Nanobody designs against a DUF2203 protein

The target is a DUF2203 domain-containing protein from Chloroflexota.

Target sequence: MAKIFFTLEEAQGYINWLEEEFGAIQSLQNKINELDEKIQKVESGISLNGGGPISEQISNYSNERDDIFRLVEEKIDSIHQRGILVKSIEHALVDFPSILENKEIYLCWHGGEDEILYWHEVDVGFSGRRPL

Starting nanobody, numbered sequentially along the chain: QVQLQESGGGLVQAGGSLRLSCAVSGSTVGDYVVGWYRQAPGKQREFVASITPQDLPFYRDSVKGRFTISRDNAKNTVYLQMNSLKPEDTAVYYCNAFEDDGSEYVIFKSYWGQGTQVTVSS

Here is the predicted structure of the unmutated complex.
């Protein structure tokens, strides 16, 4: 995929959308966690008779969880297709490839920041962020 | 193996202050990006503040100027000083630590504490 470079203004235009997308991803992840707990509860309570309706219950929960995993993957892919690099889902951390003084850099955004205020070199991470 | 223990939460009136602590065991606090997250009932967990191994702090915009994050390496502890508290700051506050080794890290390797309740009454 050809690399996309953002101006600061272009990258700023994505912030509200990214907040919405990471909020939705968090909701989906919570649902996955709920389904995992249901599966574990059914498995720990499996009777000596084995199989039957309990096995169907686990299968149904697992199918629903797998569908939700696919939705999360689709949202992450949508972000990547725009040229935005997801660095952490858990922290809502993304980098936008950009150019500063003829050098490739990343404009860096953390969920909860109202705008993009930081950049870093491509070979460092979040800890190397510098103010714009 | 790495464990995070929050403390310092409680009930405080609006305009008051609290100081949260996150004690790290099983590793050296200075090796991690350590941050605070909060979650109010029925809401998404949200970023509050973080501090890097290089002592660089970052804040959610709604807490800038009111909250200060700091690290005491000798006590292996990160602090969140919360001033001018508002009812909307009411939440369970969680400590989080992740290692940023400067390479492309991708996803999900972090440690969470159990949380400490902060309640701000009007």
């Amino acid at each position: 995929m050809a690399k996309i470079f953002f101006t600061l203004e272009e990258a700023q235009g994505y912030i509200n959308w990214l907040e919405e997308e990471f909020g939705a991803i968090q909701s989906l992840q919570n649902k996955i966690n709920e389904l995992d707990e249901k599966i574990q509860k059914v498995e720990s309570g499996i009777s000596l008779n084995g199989g039957g309706p309990i096995s169907e219950q686990i299968s149904n929960y697992s199918n629903e969880r797998d569908d939700i995993f696919r939705l999360v993957e689709e949202k992450i892919d949508s972000i990547h297709q725009r040229g935005i690099l997801v660095k952490s889902i858990e922290h809502a951390l993304v980098d936008f490839p950009s150019i500063l003084e003829n050098k490739e850099i990343y404009l860096c955004w953390h969920g909860g920041e109202d705008e993009i205020l930081y950049w870093h070199e491509v070979d460092v991470g979040f800890s190397g962020r510098r103010p714009l | 193996q790495v464990q995070l223990q929050e403390s310092g939460g409680g009930l405080v009136q609006a305009g008051g202050s609290l100081r949260l602590s996150c004690a790290v065991s099983g590793s050296t606090v200075g090796d991690y990006v350590v941050g605070w997250y909060r979650q109010a009932p029925g809401k998404q967990r949200e970023f509050v503040a973080s501090i890097t191994p290089q002592d660089l702090p970052f804040y959610r915009d709604s807490v800038k100027g009111r909250f200060t994050i700091s690290r005491d390496n000798a006590k292996n502890t990160v602090y969140l000083q919360m001033n001018s508290l508002k009812p909307e700051d009411t939440a369970v506050y969680y400590c989080n630590a992740f290692e940023d080794d400067g390479s492309e890290y991708v996803i999900f390797k972090s440690y969470w504490g159990q949380g400490t309740q902060v309640t701000v009454s009007s």

All structures and binding effects here are computed, and none has been tested experimentally.

Design 1. Q: What does F58->L in the binder's CDR2 do? A: Predicted affinity falls sharply. F58 lies against target Y118, F126 and R129, and with leucine the model finds no reliable binding mode. This aromatic and arginine patch probably needs a flat ring that leucine cannot supply.

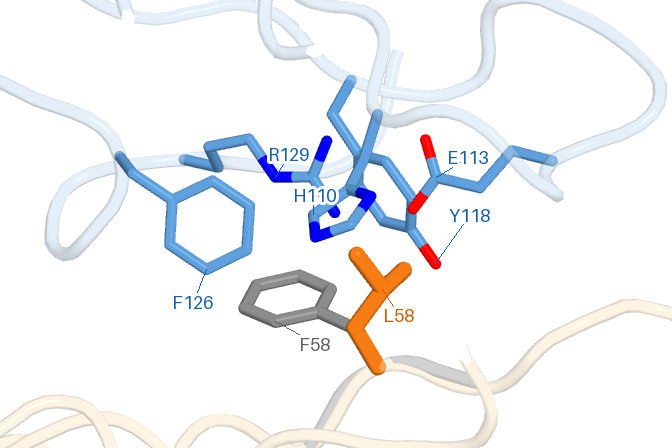
F58->L overlaid on the parent's pose near target Y118, F126 and R129, with the old side chain gray, the new one orange and target residues blue. The close-ups each come from a single predicted structure, whose polar contacts are dashed; the text counts only contacts that most of the models share.

Design 2. Q: How does Q54->M in CDR2 fare? A: Predicted binding is essentially unchanged. Glutamine and methionine both only graze target S127, so polarity seems to matter little at this edge. The starting design remains the parent.

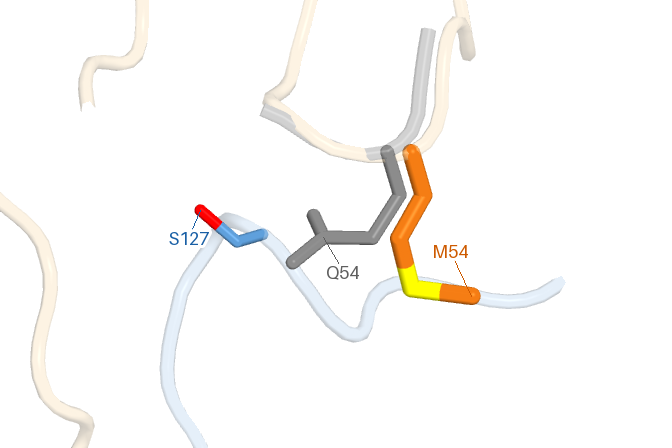
Q54->M beside target S127.

Design 3. Q: What follows from G102->P in CDR3? A: Predicted affinity rises, and this becomes the parent. Proline only brushes target D123, but other contacts shift. Binder D100 gains a salt bridge to target K87, binder Y105 hydrogen-bonds to the target's L85 backbone, and binder N96 replaces Y37 in bonding to target H91. Proline's restricted backbone may hold the loop in a useful shape.

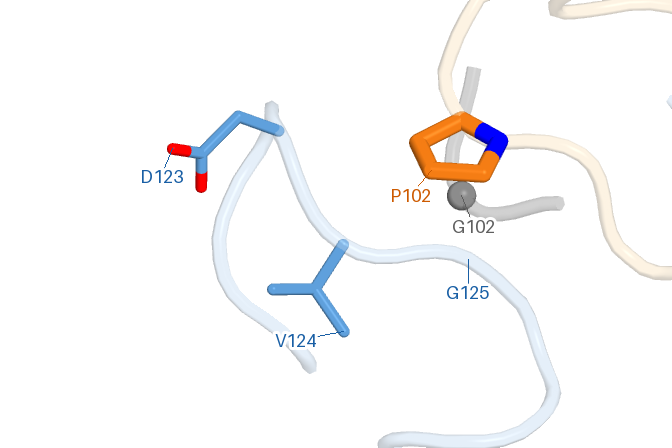
G102->P near target D123, V124 and G125.

Design 4. Q: What about V33->Q in CDR1 with F98->R in CDR3? A: Predicted binding is greatly reduced, and no dependable complex emerges. In the parent, V33 rests on target F126 and F98 on target H91. Polar or charged replacements plausibly suit these ring contacts poorly, though either change could be responsible.

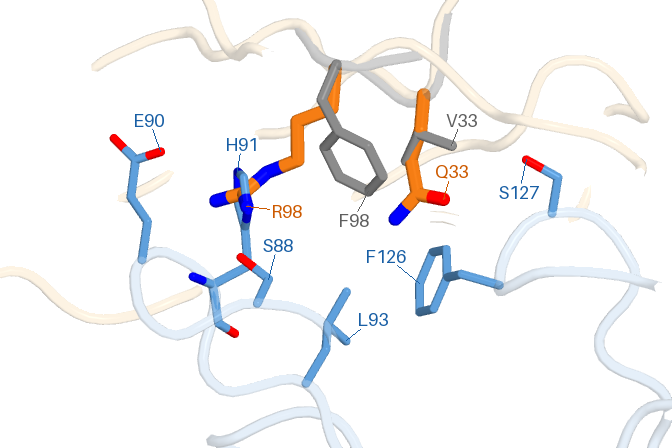
V33->Q and F98->R overlaid on the parent's pose near target H91, L93 and F126.

Design 5. Q: What happens with F98->W, S103->N and Y105->G, all in CDR3? A: Predicted affinity is higher, and all three are carried forward. Tryptophan keeps the contact with target H91 and extends to L93 and F126. Position 103 makes no lasting contact either way. Glycine gives up tyrosine's packing and hydrogen bonds with target L85, K87 and D95, and binder D100 loses its salt bridge. The broader ring may outweigh these losses, but its contribution is not isolated.

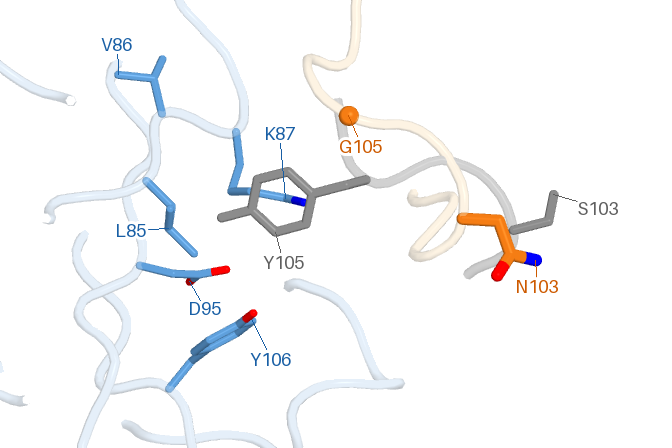
Y105->G and S103->N, with target L85, K87 and D95.

Design 6. Q: How does F58->W in CDR2 combine with D100->N and I107->Y in CDR3? A: The set is predicted to impair binding severely, leaving no trustworthy pose. In the parent, F58 sits on the target's Y118 patch, D100 hydrogen-bonds to target F126 and S127, and I107 pairs backbones with target K87. Extra ring bulk or the lost charge could be disruptive, but the effects cannot be separated.

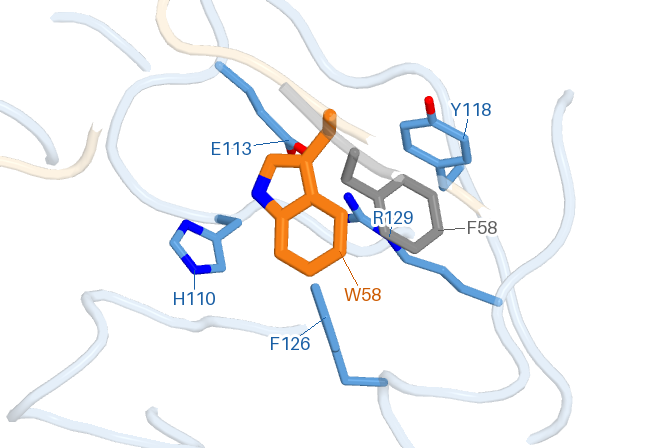
F58->W with target Y118, F126 and R129.

Design 7. Q: What comes of I107->F and K109->P in CDR3? A: Predicted affinity stays about level, so the parent stands. Position 107 trades its backbone hydrogen bond with target K87 for packing against target I89, while neither residue at 109 engages the target steadily. Binder F108 gains target S88 and binder W98 loses target L93, so gains and losses may cancel.

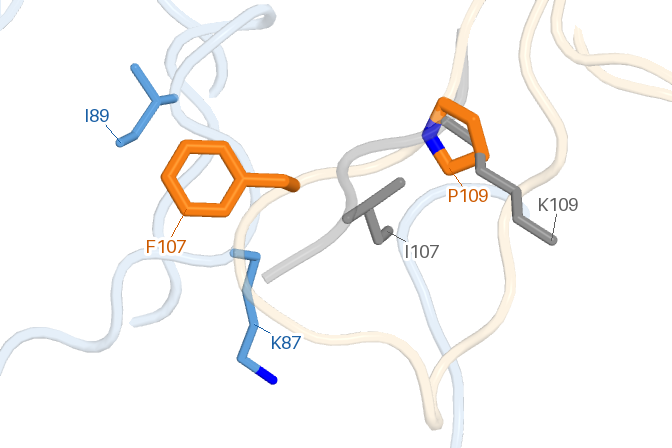
I107->F and K109->P, with target K87 and I89.

Design 8. Q: What is the effect of S50->F and Y59->F in CDR2? A: Predicted affinity is lower. Position 50 goes from skimming target F126 to skimming H110, and position 59 stays in faint contact with target E113. The new ring at 50 adds bulk without firm packing, but these contacts do not clearly explain the decline.

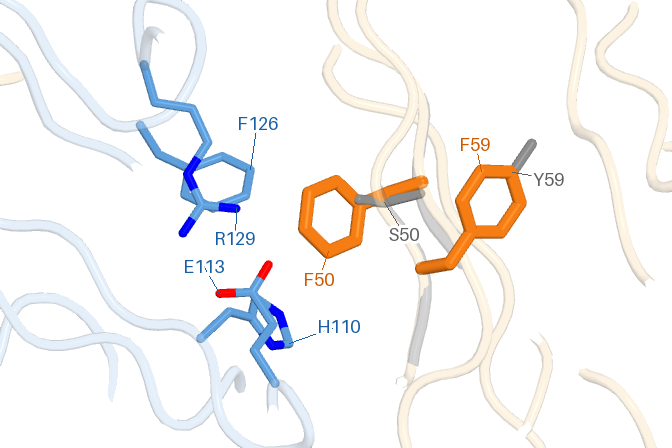
S50->F and Y59->F near target H110, E113 and F126.

Design 9. Q: Where do Q54->L in CDR2 and D100->Q in CDR3 lead? A: Predicted affinity drops steeply. Leucine loses a marginal contact with target S127. Q100 still bonds to the target backbone at F126 and S127, but loses aspartate's packing and side-chain hydrogen bond with S127. Since position 54 tolerates methionine, the longer, neutral residue at 100 is the likelier cause.

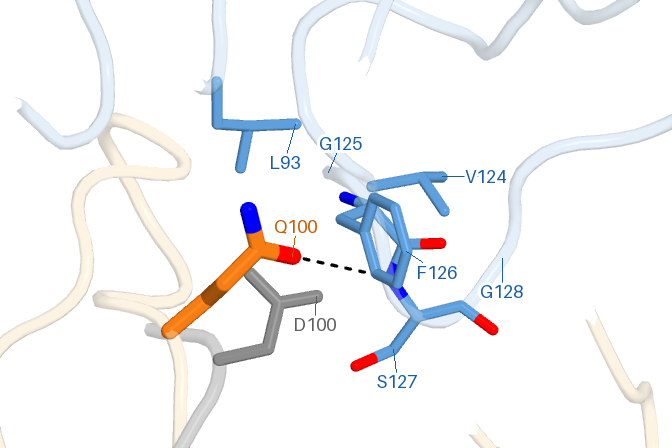
D100->Q beside target G125, F126 and S127.

Design 10. Q: What do T52->I in CDR2 and W98->R and S110->Y in CDR3 do together? A: Predicted binding is much reduced, with no credible docking. The parent's T52 touches target S127, its W98 covers target H91, L93 and F126, and its S110 hydrogen-bonds to target E90. Arginine at 98 accompanies a large loss for the second time, suggesting a need for an aromatic residue, although it is never tested alone.

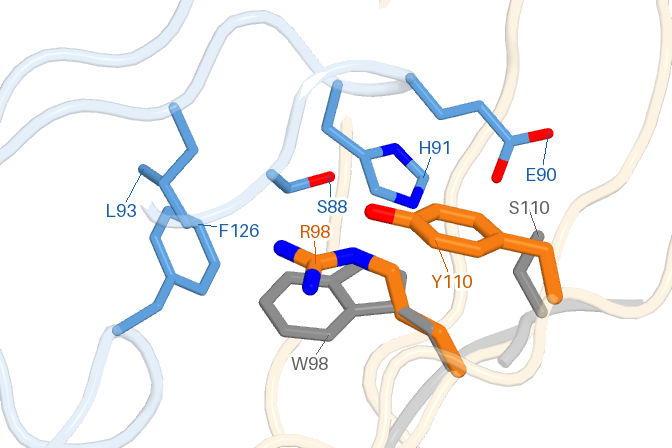
W98->R and S110->Y overlaid on the parent's pose near target E90, H91, L93 and F126.

Design 11. Q: How do D100->Y and S110->V in CDR3 perform? A: Predicted affinity is far lower, and the model cannot place the binder with confidence. Both changes remove small hydrogen-bonding side chains. Tyrosine may be too large for aspartate's place against the target's G125 to S127 loop, and valine has no hydroxyl to offer target E90.

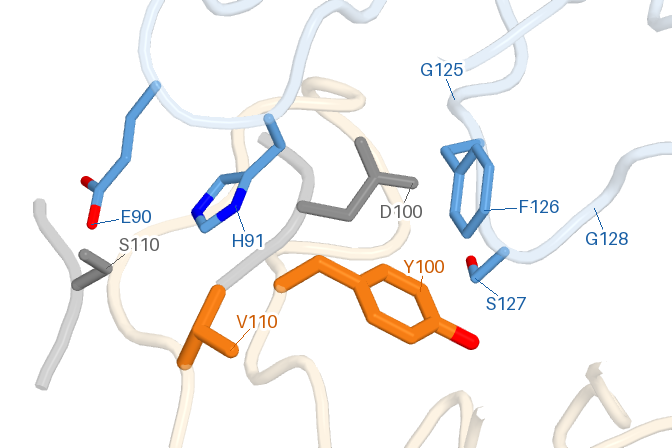
D100->Y and S110->V near target E90, F126 and S127.

Design 12. Q: What does P57->T in CDR2 bring? A: It is predicted to impair binding. Neither residue makes lasting contact with the target, so contacts offer no explanation. Proline may help position its binder neighbor, F58.

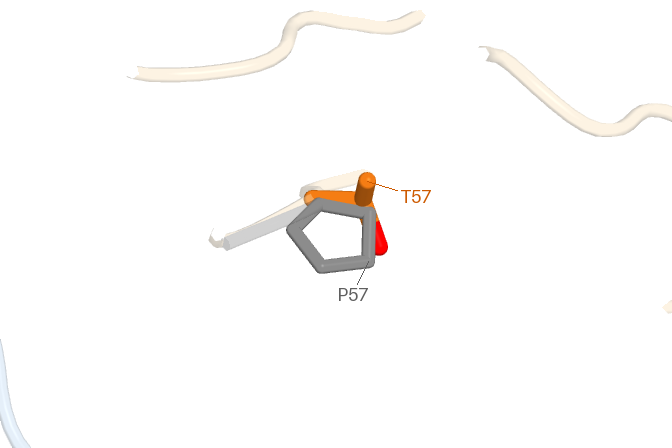
P57->T, with no target residue close enough to be drawn.

Design 13. Q: What results from E104->Q with I107->F in CDR3? A: Predicted binding is improved, making this the parent. Position 104 loses a faint contact with target K87. F107 gives up the backbone bond to K87 and settles among target F69, V72, I76 and I89, a hydrophobic surface suited to a phenyl ring. Binder V106 now pairs backbones with target I89. The same phenylalanine packs only on I89 in design 7, so its benefit appears to depend on the surrounding loop.

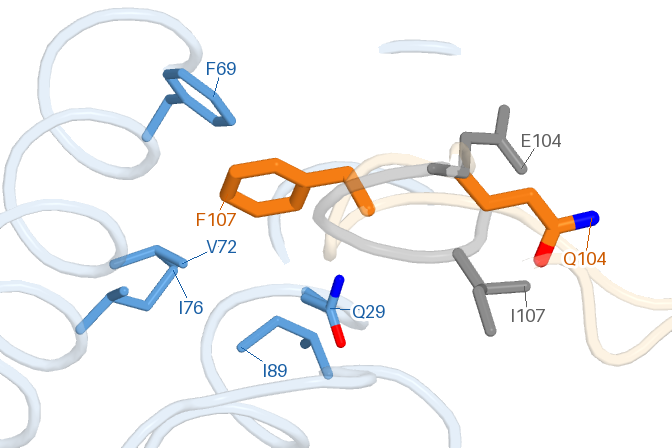
I107->F and E104->Q near target F69, V72, I76 and I89, with the old binder overlaid on the new pose.

Design 14. Q: What happens after D100->G and F108->K in CDR3? A: Predicted affinity falls a long way. Glycine loses aspartate's hydrogen bonds and hardly reaches target G125, F126 and S127. Lysine abandons the ring's packing on target S88 and H91 and only brushes E90, forming no salt bridge. Both losses plausibly contribute.

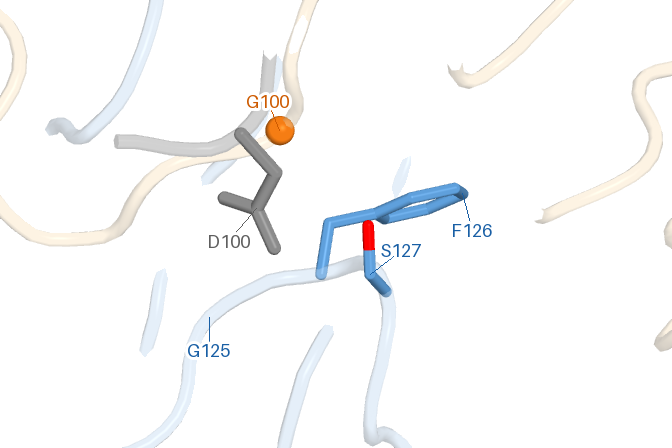
D100->G beside target G125, F126 and S127.

Design 15. Q: How do S50->T and P53->T in CDR2 compare with the parent? A: Predicted binding is about the same, and neither is kept. T50 turns a glancing contact with target F126 into packing, and T53 adds a hydrogen bond to target S127. Binder D61 loses its backbone bond to target G112, which may offset these gains.

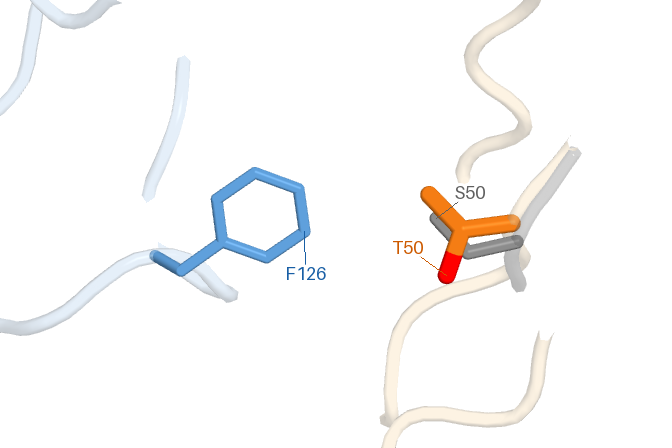
S50->T beside target F126.

Design 13 is the best overall, with predicted affinity far above the start and a confidently modeled interface. It carries F98->W, G102->P, S103->N, E104->Q, Y105->G and I107->F, all in CDR3.

Final sequence: QVQLQESGGGLVQAGGSLRLSCAVSGSTVGDYVVGWYRQAPGKQREFVASITPQDLPFYRDSVKGRFTISRDNAKNTVYLQMNSLKPEDTAVYYCNAWEDDPNQGVFFKSYWGQGTQVTVSS

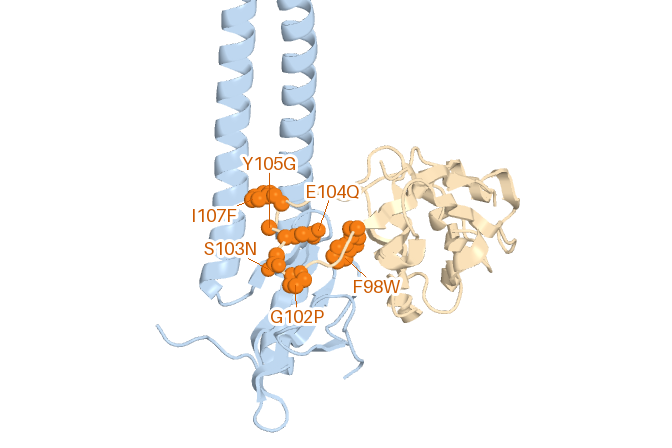
The final complex, with the target pale blue, the binder pale orange and side chains that differ from the start as orange spheres.

The predictions favor aromatic binder side chains on the target's rings and hydrophobic surfaces: F58 against Y118, F126 and R129, W98 against H91 and F126, F107 against F69, V72, I76 and I89, and F108 against S88 and H91. They also favor small polar residues where the target offers hydrogen bonds, with D100 at its F126 and S127 and S110 at its E90. The binder's framework supports these throughout, with Q44 and R45 on the target helix around Q26, F47 on target H110 and W112 on target E90. Prolines at binder 57 and 102 appear useful, probably for loop shape.

The predictions argue against leucine at binder 58 and, less directly, against positive charges at 98 or 108, bulk at 50, and replacing V33, D100 or S110. Every design that alters D100 has much lower predicted affinity, though each carries other changes too.